The target was a peptidase M23 domain-containing protein from Streptosporangiales, and the binder was a nanobody.

Target sequence: MKTLGKILTTATATALGGTVLATAPPASAAVRTNMSSALYVGGGGRITCGFDGYSSTPGRHEGIDIARRIGADVRALTAGRLIYVARGYTGRAGLSTIAVYNAALNKTVIYLHTAPRSSLRVGQTIRRGQVIADESWHGVSSSRSAHTHVEMRLGRQTHAAKSVGDPHLDNPNPTRFWNSQGYNVR

Starting nanobody: DVQLVESGGGLVQAGGSLRLSCAASGFTGVAYMMYWGRQAPGKGREWVSGIFQNSGNTAYASSVKGRFTISRDNAKNTLYLQMNNLKPEDTALYYCARIDPGDDDYTYYEYWGQGTQVTVSS

Structure prediction before any mutation:
């Protein structure tokens, strides 16, 4: 028997006649979506570097790096207001930034290395799941390392925290935040 | 078998315009991206402008934004670069490039043409 709800389908047996004793009824489980899948239209993303996940790079990683493929459509993971766009270009000197501020949460989600869509305008409302960019390597030295860096900042922030060469973490571990937004950090 | 052939370069006075073309042949699939790069004498290669084949989204180096427009004609397998308000610092060999899917989802092949020379006199 299958159990239906707004969570992904799970095959479960239904106990008829209420013979399940002394247990709470099954709560409708909130099924989290993998962050790496939700970031891209069609899914298929893969985390390539986690928060504070540098193994041989100097500094400490302030976000989560997720890769799918060059040109994959990048979705906003949270709703908010677009407060900053630096469009950038491919290669080391061309860093791009998209900053989406959620006033109710008082947090900013920042996306780096993408090619921002030309339709983006500072001040616009961004819906959760809205396509905002293509995966690229803006600010990355090689196209072979194309990815999207996703970072949660406390408060209203236009820029990512420094990672490479900076031994100080400015951001808290974002796992609880992403979980609260319905994502597994995978 | 695959080929990228650039054309439309030449000598032009500062403030002038040129339109570059890149004819693609022999490719059997859809690219991830096509782009224009350039290389001035004695300098490294500089990325100029690209177009994402799936979305049609475009990106420009800051030095050319507002002056250059990338476009494509998929029926003719041709990439274009309209260059307006040219400056002497735009003098370079301009080449087109194409990024295709590789053997799996996480790899790709990159192809380059030979280039077409653009020379902007002051």
């Amino acid at each position: 028997m299958k159990t239906l709800g707004k969570i992904l389908t799970t095959a479960t047996a239904t106990a008829l006649g209420g013979t399940v004793l002394a247990t709470a009824p099954p709560a409708s489980a909130a099924v989290r979506t993998n962050m790496s899948s939700a970031l891209y239209v069609g899914g298929g993303g893969r985390i390539t570097c986690g928060f504070d996940g540098y193994s041989s790079t100097p500094g400490r990683h302030e976000g989560i790096d997720i890769a799918r493929r060059i040109g994959a459509d990048v979705r906003a993971l949270t709703a908010g207001r677009l407060i900053y766009v630096a469009r950038g270009y491919t290669g080391r000197a061309g860093l791009s930034t998209i900053a989406v501020y959620n006033a109710a949460l008082n947090k900013t989600v920042i996306y780096l290395h993408t090619a921002p869509r030309s339709s983006l305008r500072v001040g616009q409302t961004i819906r959760r799941g809205q396509v905002i960019a293509d995966e690229s390597w803006h600010g990355v030295s090689s196209s072979r390392s194309a990815h999207t860096h996703v970072e949660m900042r406390l408060g209203r922030q236009t820029h990512a925290a420094k990672s490479v060469g900076d031994p100080h973490l400015d951001n808290p571990n974002p796992t609880r935040f992403w979980n609260s937004q319905g994502y597994n950090v995978r | 078998d695959v080929q990228l052939v650039e054309s439309g370069g030449g000598l032009v006075q500062a403030g002038g315009s040129l339109r570059l073309s890149c004819a693609a042949s022999g490719f059997t699939g859809v690219a991830y991206m096509m782009y224009w790069g350039r290389q001035a004498p004695g300098k490294g290669r500089e990325w100029v402008s690209g177009i994402f084949q799936n979305s049609g989204n475009t990106a420009y180096a800051s030095s050319v934004k507002g002056r250059f427009t990338i476009s494509r004609d998929n029926a003719k397998n041709t990439l274009y670069l309209q260059m307006n308000n040219l400056k002497p610092e735009d003098t370079a060999l301009y080449y087109c490039a194409r990024i295709d899917p590789g053997d799996d989802d996480y790899t790709y092949y990159e192809y380059w043409g030979q280039g077409t020379q653009v020379t902007v006199s002051s």

Residues are numbered sequentially along each chain, not by an antibody scheme. The site consisted mostly of target loops, with nonpolar surface at Ile70 and Trp137, an acidic Asp134 and several arginines. All three nanobody CDR loops touched it, and framework residue Trp47 lay against target Tyr89 and Thr90.

Every structure and effect described here was predicted, not measured. Each trial made two replacements in the parent, the best design up to that point.

## Trial 1: Y32F and Y108F

In this binder, Y32F with Y108F greatly boosted predicted binding. Each replacement removed a hydroxyl and kept the ring. In CDR1, Phe32 still rested on target Arg69 and Ile70. In CDR3, Phe108 stayed against target Ile70, Ser143 and Arg144, giving up the tyrosine's hydrogen bonds to the backbone of the last two. Binder Met33 also gained contact with Ile70. A more nonpolar cluster around that target residue may have outweighed the lost bonds, though neither replacement was tested alone. This design became the parent.

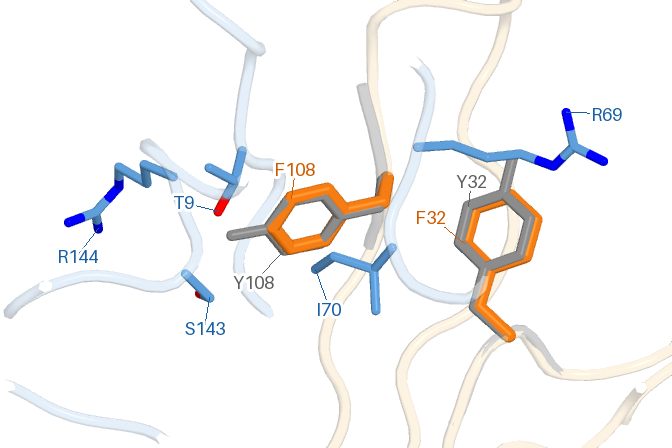
Y32F and Y108F near target Arg69, Ile70, Ser143 and Arg144, with the old binder laid onto the new pose (old side chains gray, new ones orange, target residues blue). The close-ups each come from a single predicted structure, whose polar contacts are dashed; the text follows the consensus of the predictions, so the two can differ.

## Trial 2: Q53W and N54K

With Q53W and N54K engineered into CDR2, the nanobody was predicted to be a tighter partner. Binder Asn54 had only grazed target Asp73, whereas the longer, positively charged lysine formed a salt bridge with it. Position 53 made no consistent contact as either glutamine or tryptophan, so the bridge was the likelier explanation. The backbone of binder Phe108 also gained a hydrogen bond to target Arg144. Both replacements were carried forward.

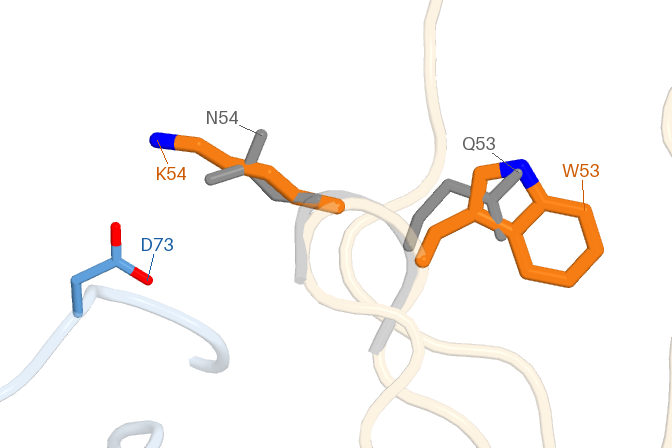
Q53W and N54K, shown with target Asp73.

## Trial 3: F52L and D105T

For F52L with D105T, predicted affinity declined steeply from the parent. In CDR2, Phe52 had covered target Gly71, Ala115, Asp134 and Ser136, while CDR3 Asp105 had bonded to target Arg68 through its own backbone. The variant could not be placed reliably, leaving its contacts unknown. Losing a flat ring, or a negative charge near an arginine, could have hurt. The parent was kept.

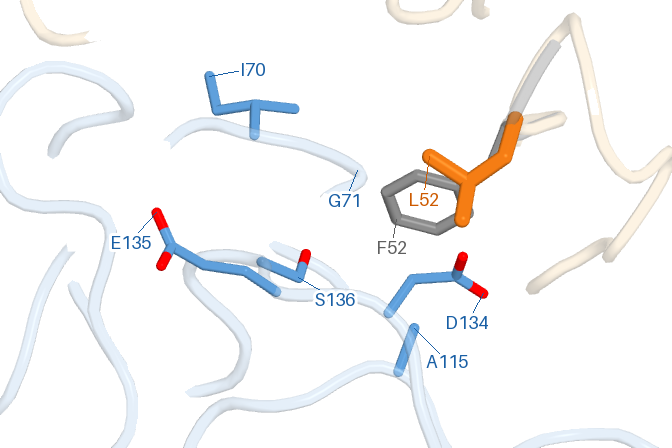
F52L laid onto the parent's pose, near target Gly71, Ala115, Asp134 and Ser136.

## Trial 4: S55V and N57R

When S55V and N57R were made in CDR2, modelled binding went down sharply. Both original residues had hydrogen-bonded to target Asp134. Binder Asn57 had also bonded to the backbone of target Ala115 and Pro116 and leaned on Arg117. No dependable pose emerged, but valine lacks serine's hydroxyl, and arginine probably brought unwelcome bulk and positive charge beside target Arg117. Neither was retained.

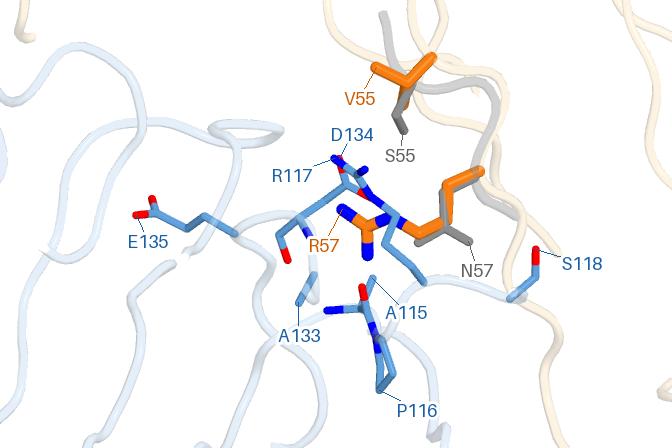
S55V and N57R laid onto the parent's pose, near target Ala115, Pro116, Arg117 and Asp134.

## Trial 5: M33L and F108N

The takeaway for M33L with F108N was that predicted binding deteriorated greatly. In CDR1, leucine preserved methionine's contacts with target Ile70 and Trp137. Binder Asn108, however, only brushed target Ile70 and Ser143 and lost touch with Arg144. This suggested that a small polar amide could not fill the ring's place, although leucine may have contributed. The parent stood.

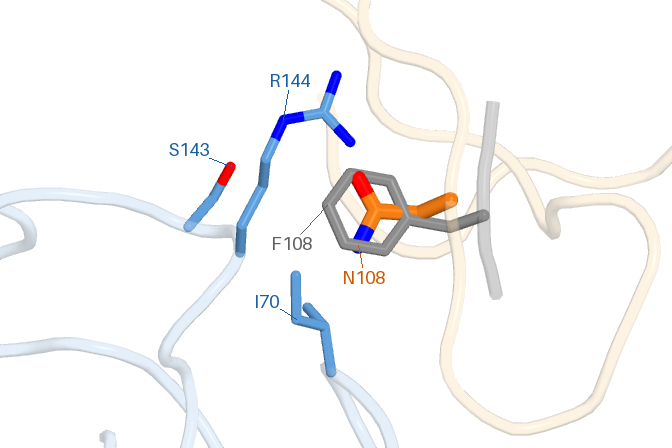
F108N beside target Ile70, Ser143 and Arg144.

## Trial 6: F32I and I99T

In this binder, F32I with I99T strongly reduced computed binding. Binder Ile32 merely skimmed target Arg69, Ile70 and Gly71, and CDR3 Thr99 lost the isoleucine's hold on target Ile70 and Trp137. The pose shifted, rearranging framework contacts around target Tyr89, Thr90 and Trp137. Those new contacts apparently could not make up for thinner nonpolar packing, and the pair was dropped.

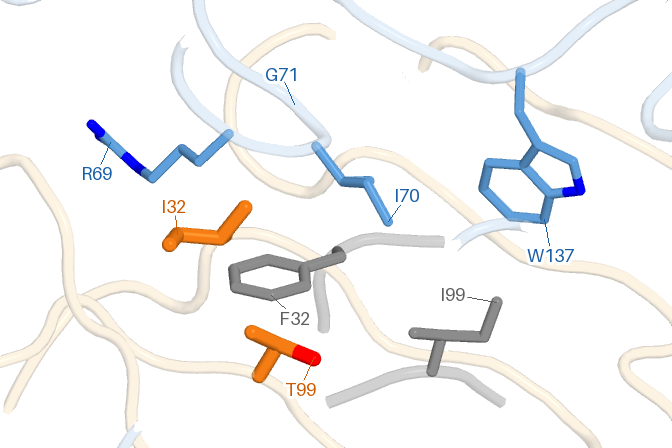
F32I and I99T with target Arg69, Ile70, Gly71 and Trp137.

## Trial 7: N57Q and F108Q

Given N57Q and F108Q, the nanobody was expected to be a much looser partner. Binder Gln57, one carbon longer than asparagine, still reached target Pro116 and Arg117 but lost the hydrogen bonds to Ala115 and Asp134. Binder Gln108 made only glancing contact where the ring had sat. Elsewhere, binder Lys54 came near the like charge of target Arg69. Any of these could have mattered, and the parent remained.

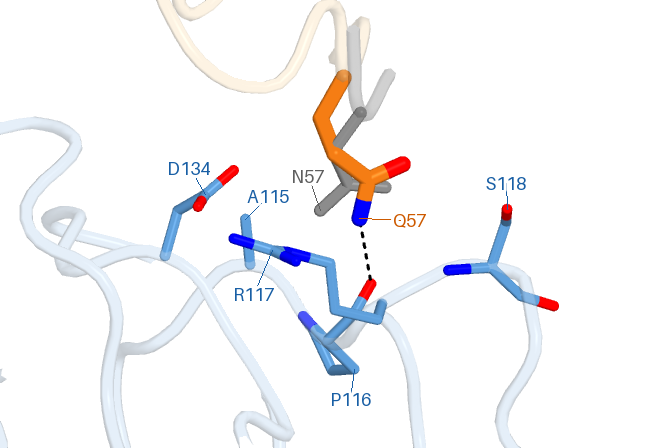
N57Q beside target Ala115, Pro116, Arg117 and Asp134.

## Trial 8: M33S and I99L

With M33S and I99L, computed affinity fell far below the parent's. Binder Met33 and Ile99 had both pressed against target Ile70 and Trp137. Serine offers little nonpolar surface and leucine branches differently from isoleucine, so that shared packing may have opened up. There was no trustworthy pose to confirm this, and the variant was set aside.

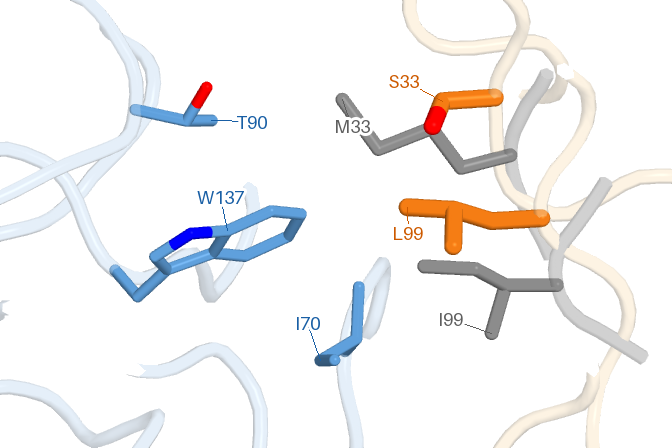
M33S and I99L with target Ile70, Thr90 and Trp137.

## Trial 9: S55E and I99L

Making S55E and I99L sent predicted binding far down. The variant's placement was uncertain, but glutamate replaced a hydrogen-bonding hydroxyl beside target Asp134 with a negative charge, inviting repulsion. Leucine may again have fitted poorly against target Ile70 and Trp137. The parent was unchanged.

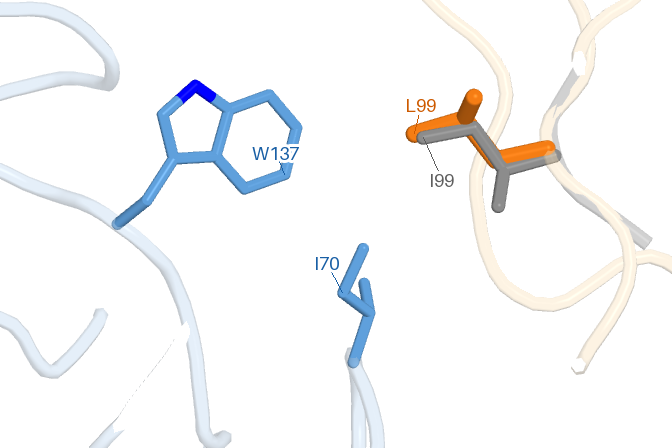
I99L laid onto the parent's pose, near target Ile70 and Trp137.

## Trial 10: N57P and F108I

For N57P with F108I, the upshot was a large deterioration in modelled binding. With no reliable complex, only chemistry offered clues. Proline lacks the amide that had linked binder Asn57 to target Ala115, Pro116 and Asp134, and isoleucine lacks the broad face that had met target Ile70, Ser143 and Arg144. Both were discarded.

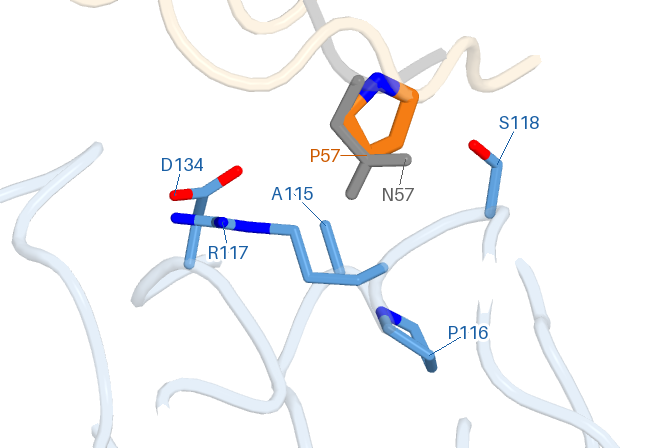
N57P with target Ala115, Pro116, Arg117 and Asp134.

## Trial 11: M33Q and N57W

In this nanobody, M33Q with N57W reduced predicted binding severely. Glutamine added polarity where methionine had touched target Ile70 and Trp137, and bulky tryptophan was unlikely to reproduce asparagine's hydrogen bonds around target Asp134. These remained inferences because the pose was unresolved. The parent was retained.

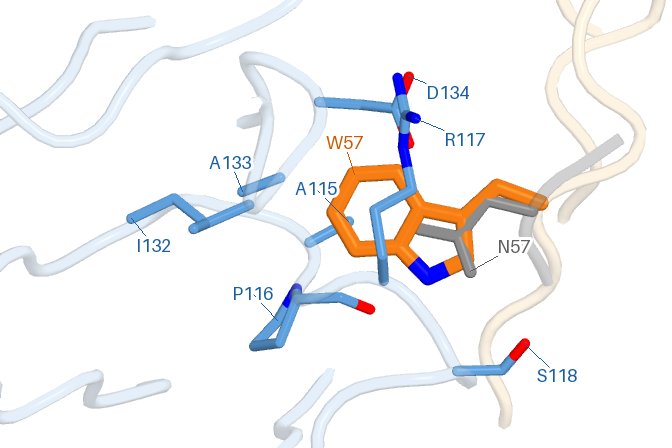
N57W laid onto the parent's pose, near target Ala115, Pro116, Arg117 and Asp134.

## Trial 12: F32H and S55K

Engineering in F32H and S55K gave the target a far looser predicted partner. The new contacts could not be established. Histidine kept a ring at the position facing target Arg69 and Ile70, but a more polar one. Lysine complemented target Asp134 in charge, yet may have been too long for serine's place. Neither went forward.

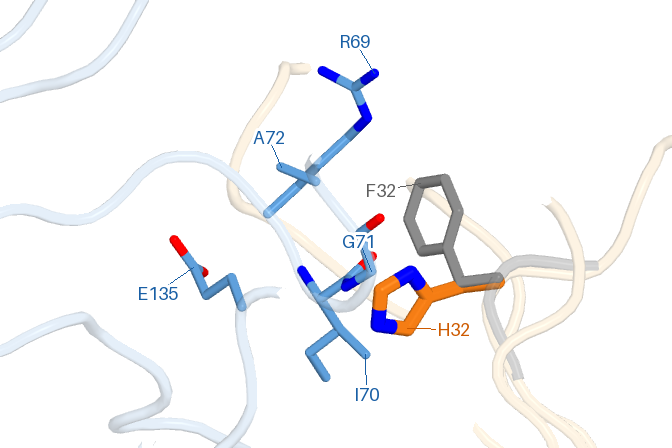
F32H laid onto the parent's pose, near target Arg69, Ile70 and Gly71.

## Trial 13: F32I and M33D

For F32I with M33D, expected affinity showed a large decline from the parent. These CDR1 neighbours had both touched target Ile70. The variant found no convincing pose, plausibly because it lost a ring and put a charge, which is costly to bury, at a position facing target Ile70 and Trp137. The parent stayed in place.

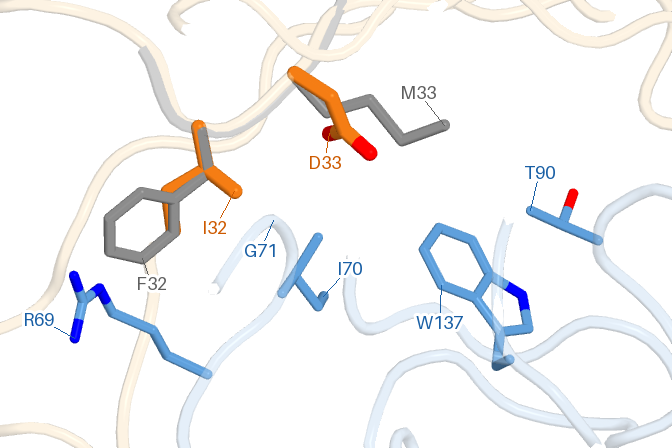
F32I and M33D laid onto the parent's pose, near target Arg69, Ile70 and Trp137.

## Trial 14: F52Y and Y106N

When F52Y and Y106N were made, predicted binding went down. Binder Tyr52 kept the ring's contacts and added a hydrogen bond to target Ser136, while binder Asn57 and Thr58 gained bonds to target Arg87. In CDR3, Asn106 still touched target Arg46 but lost tyrosine's bond to the backbone of target Gly44. The bond from binder Phe108 to target Arg144 also disappeared. The contacts did not clearly explain the net loss, and the pair was not kept.

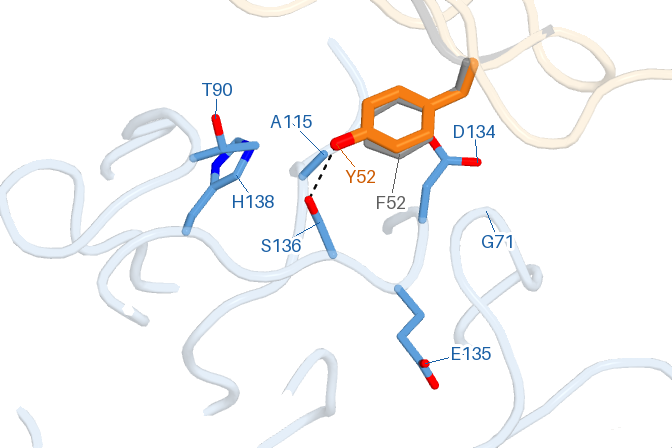
F52Y among target Gly71, Ala115, Asp134 and Ser136.

## Trial 15: F52H and I99L

The takeaway for F52H with I99L was much poorer computed binding. No pose was secure enough to interpret. The smaller, polar histidine may have covered target Gly71 and Ala115 less well than phenylalanine. Every variant carrying I99L had fared badly, but always alongside another replacement, so its own effect stayed unknown. The parent was kept.

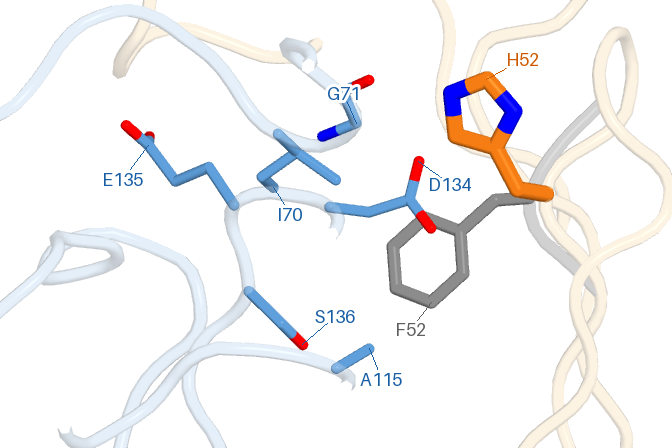
F52H laid onto the parent's pose, near target Gly71, Ala115, Asp134 and Ser136.

## What the predictions favored

The best design came from trial 2. It carried Y32F, Q53W, N54K and Y108F and was predicted to bind far better than the start, with a confidently modelled interface.

Final nanobody: DVQLVESGGGLVQAGGSLRLSCAASGFTGVAFMMYWGRQAPGKGREWVSGIFWKSGNTAYASSVKGRFTISRDNAKNTLYLQMNNLKPEDTALYYCARIDPGDDDYTFYEYWGQGTQVTVSS

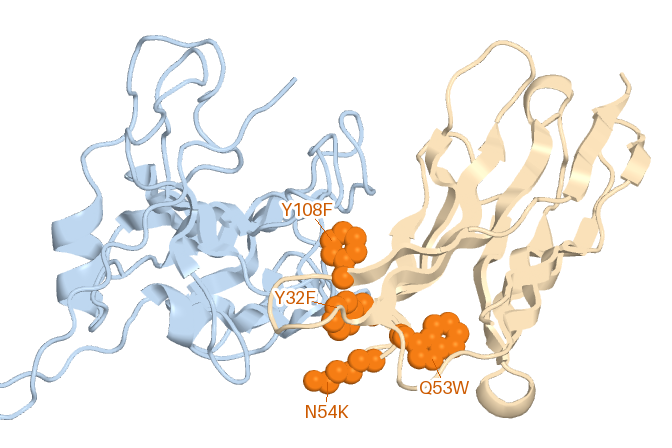
The whole final complex, with the target pale blue, the binder pale orange and side chains that differ from the start as orange spheres.

The predictions favored a nonpolar cluster of binder Phe32, Met33, Ile99 and Phe108 around target Ile70, with the methionine and isoleucine also reaching target Trp137. In CDR2, they favored a phenyl ring at 52, a positive Lys54 facing target Asp73, and compact hydrogen-bonding residues, Ser55 and Asn57, beside target Asp134. Binder Asp105 and Tyr106 added contacts with target Arg68, Gly44 and Arg46, while framework Trp47 and Ala61, never varied, met target Tyr89.

They disfavored variants that put smaller or more polar residues in the cluster, or brought bulk, charge or lost hydrogen bonding to binder positions 55 and 57. Extra hydrogen bonds did not guarantee a gain, and the large improvement came despite giving some up. Because replacements always came in pairs, these preferences for single positions remained inferences.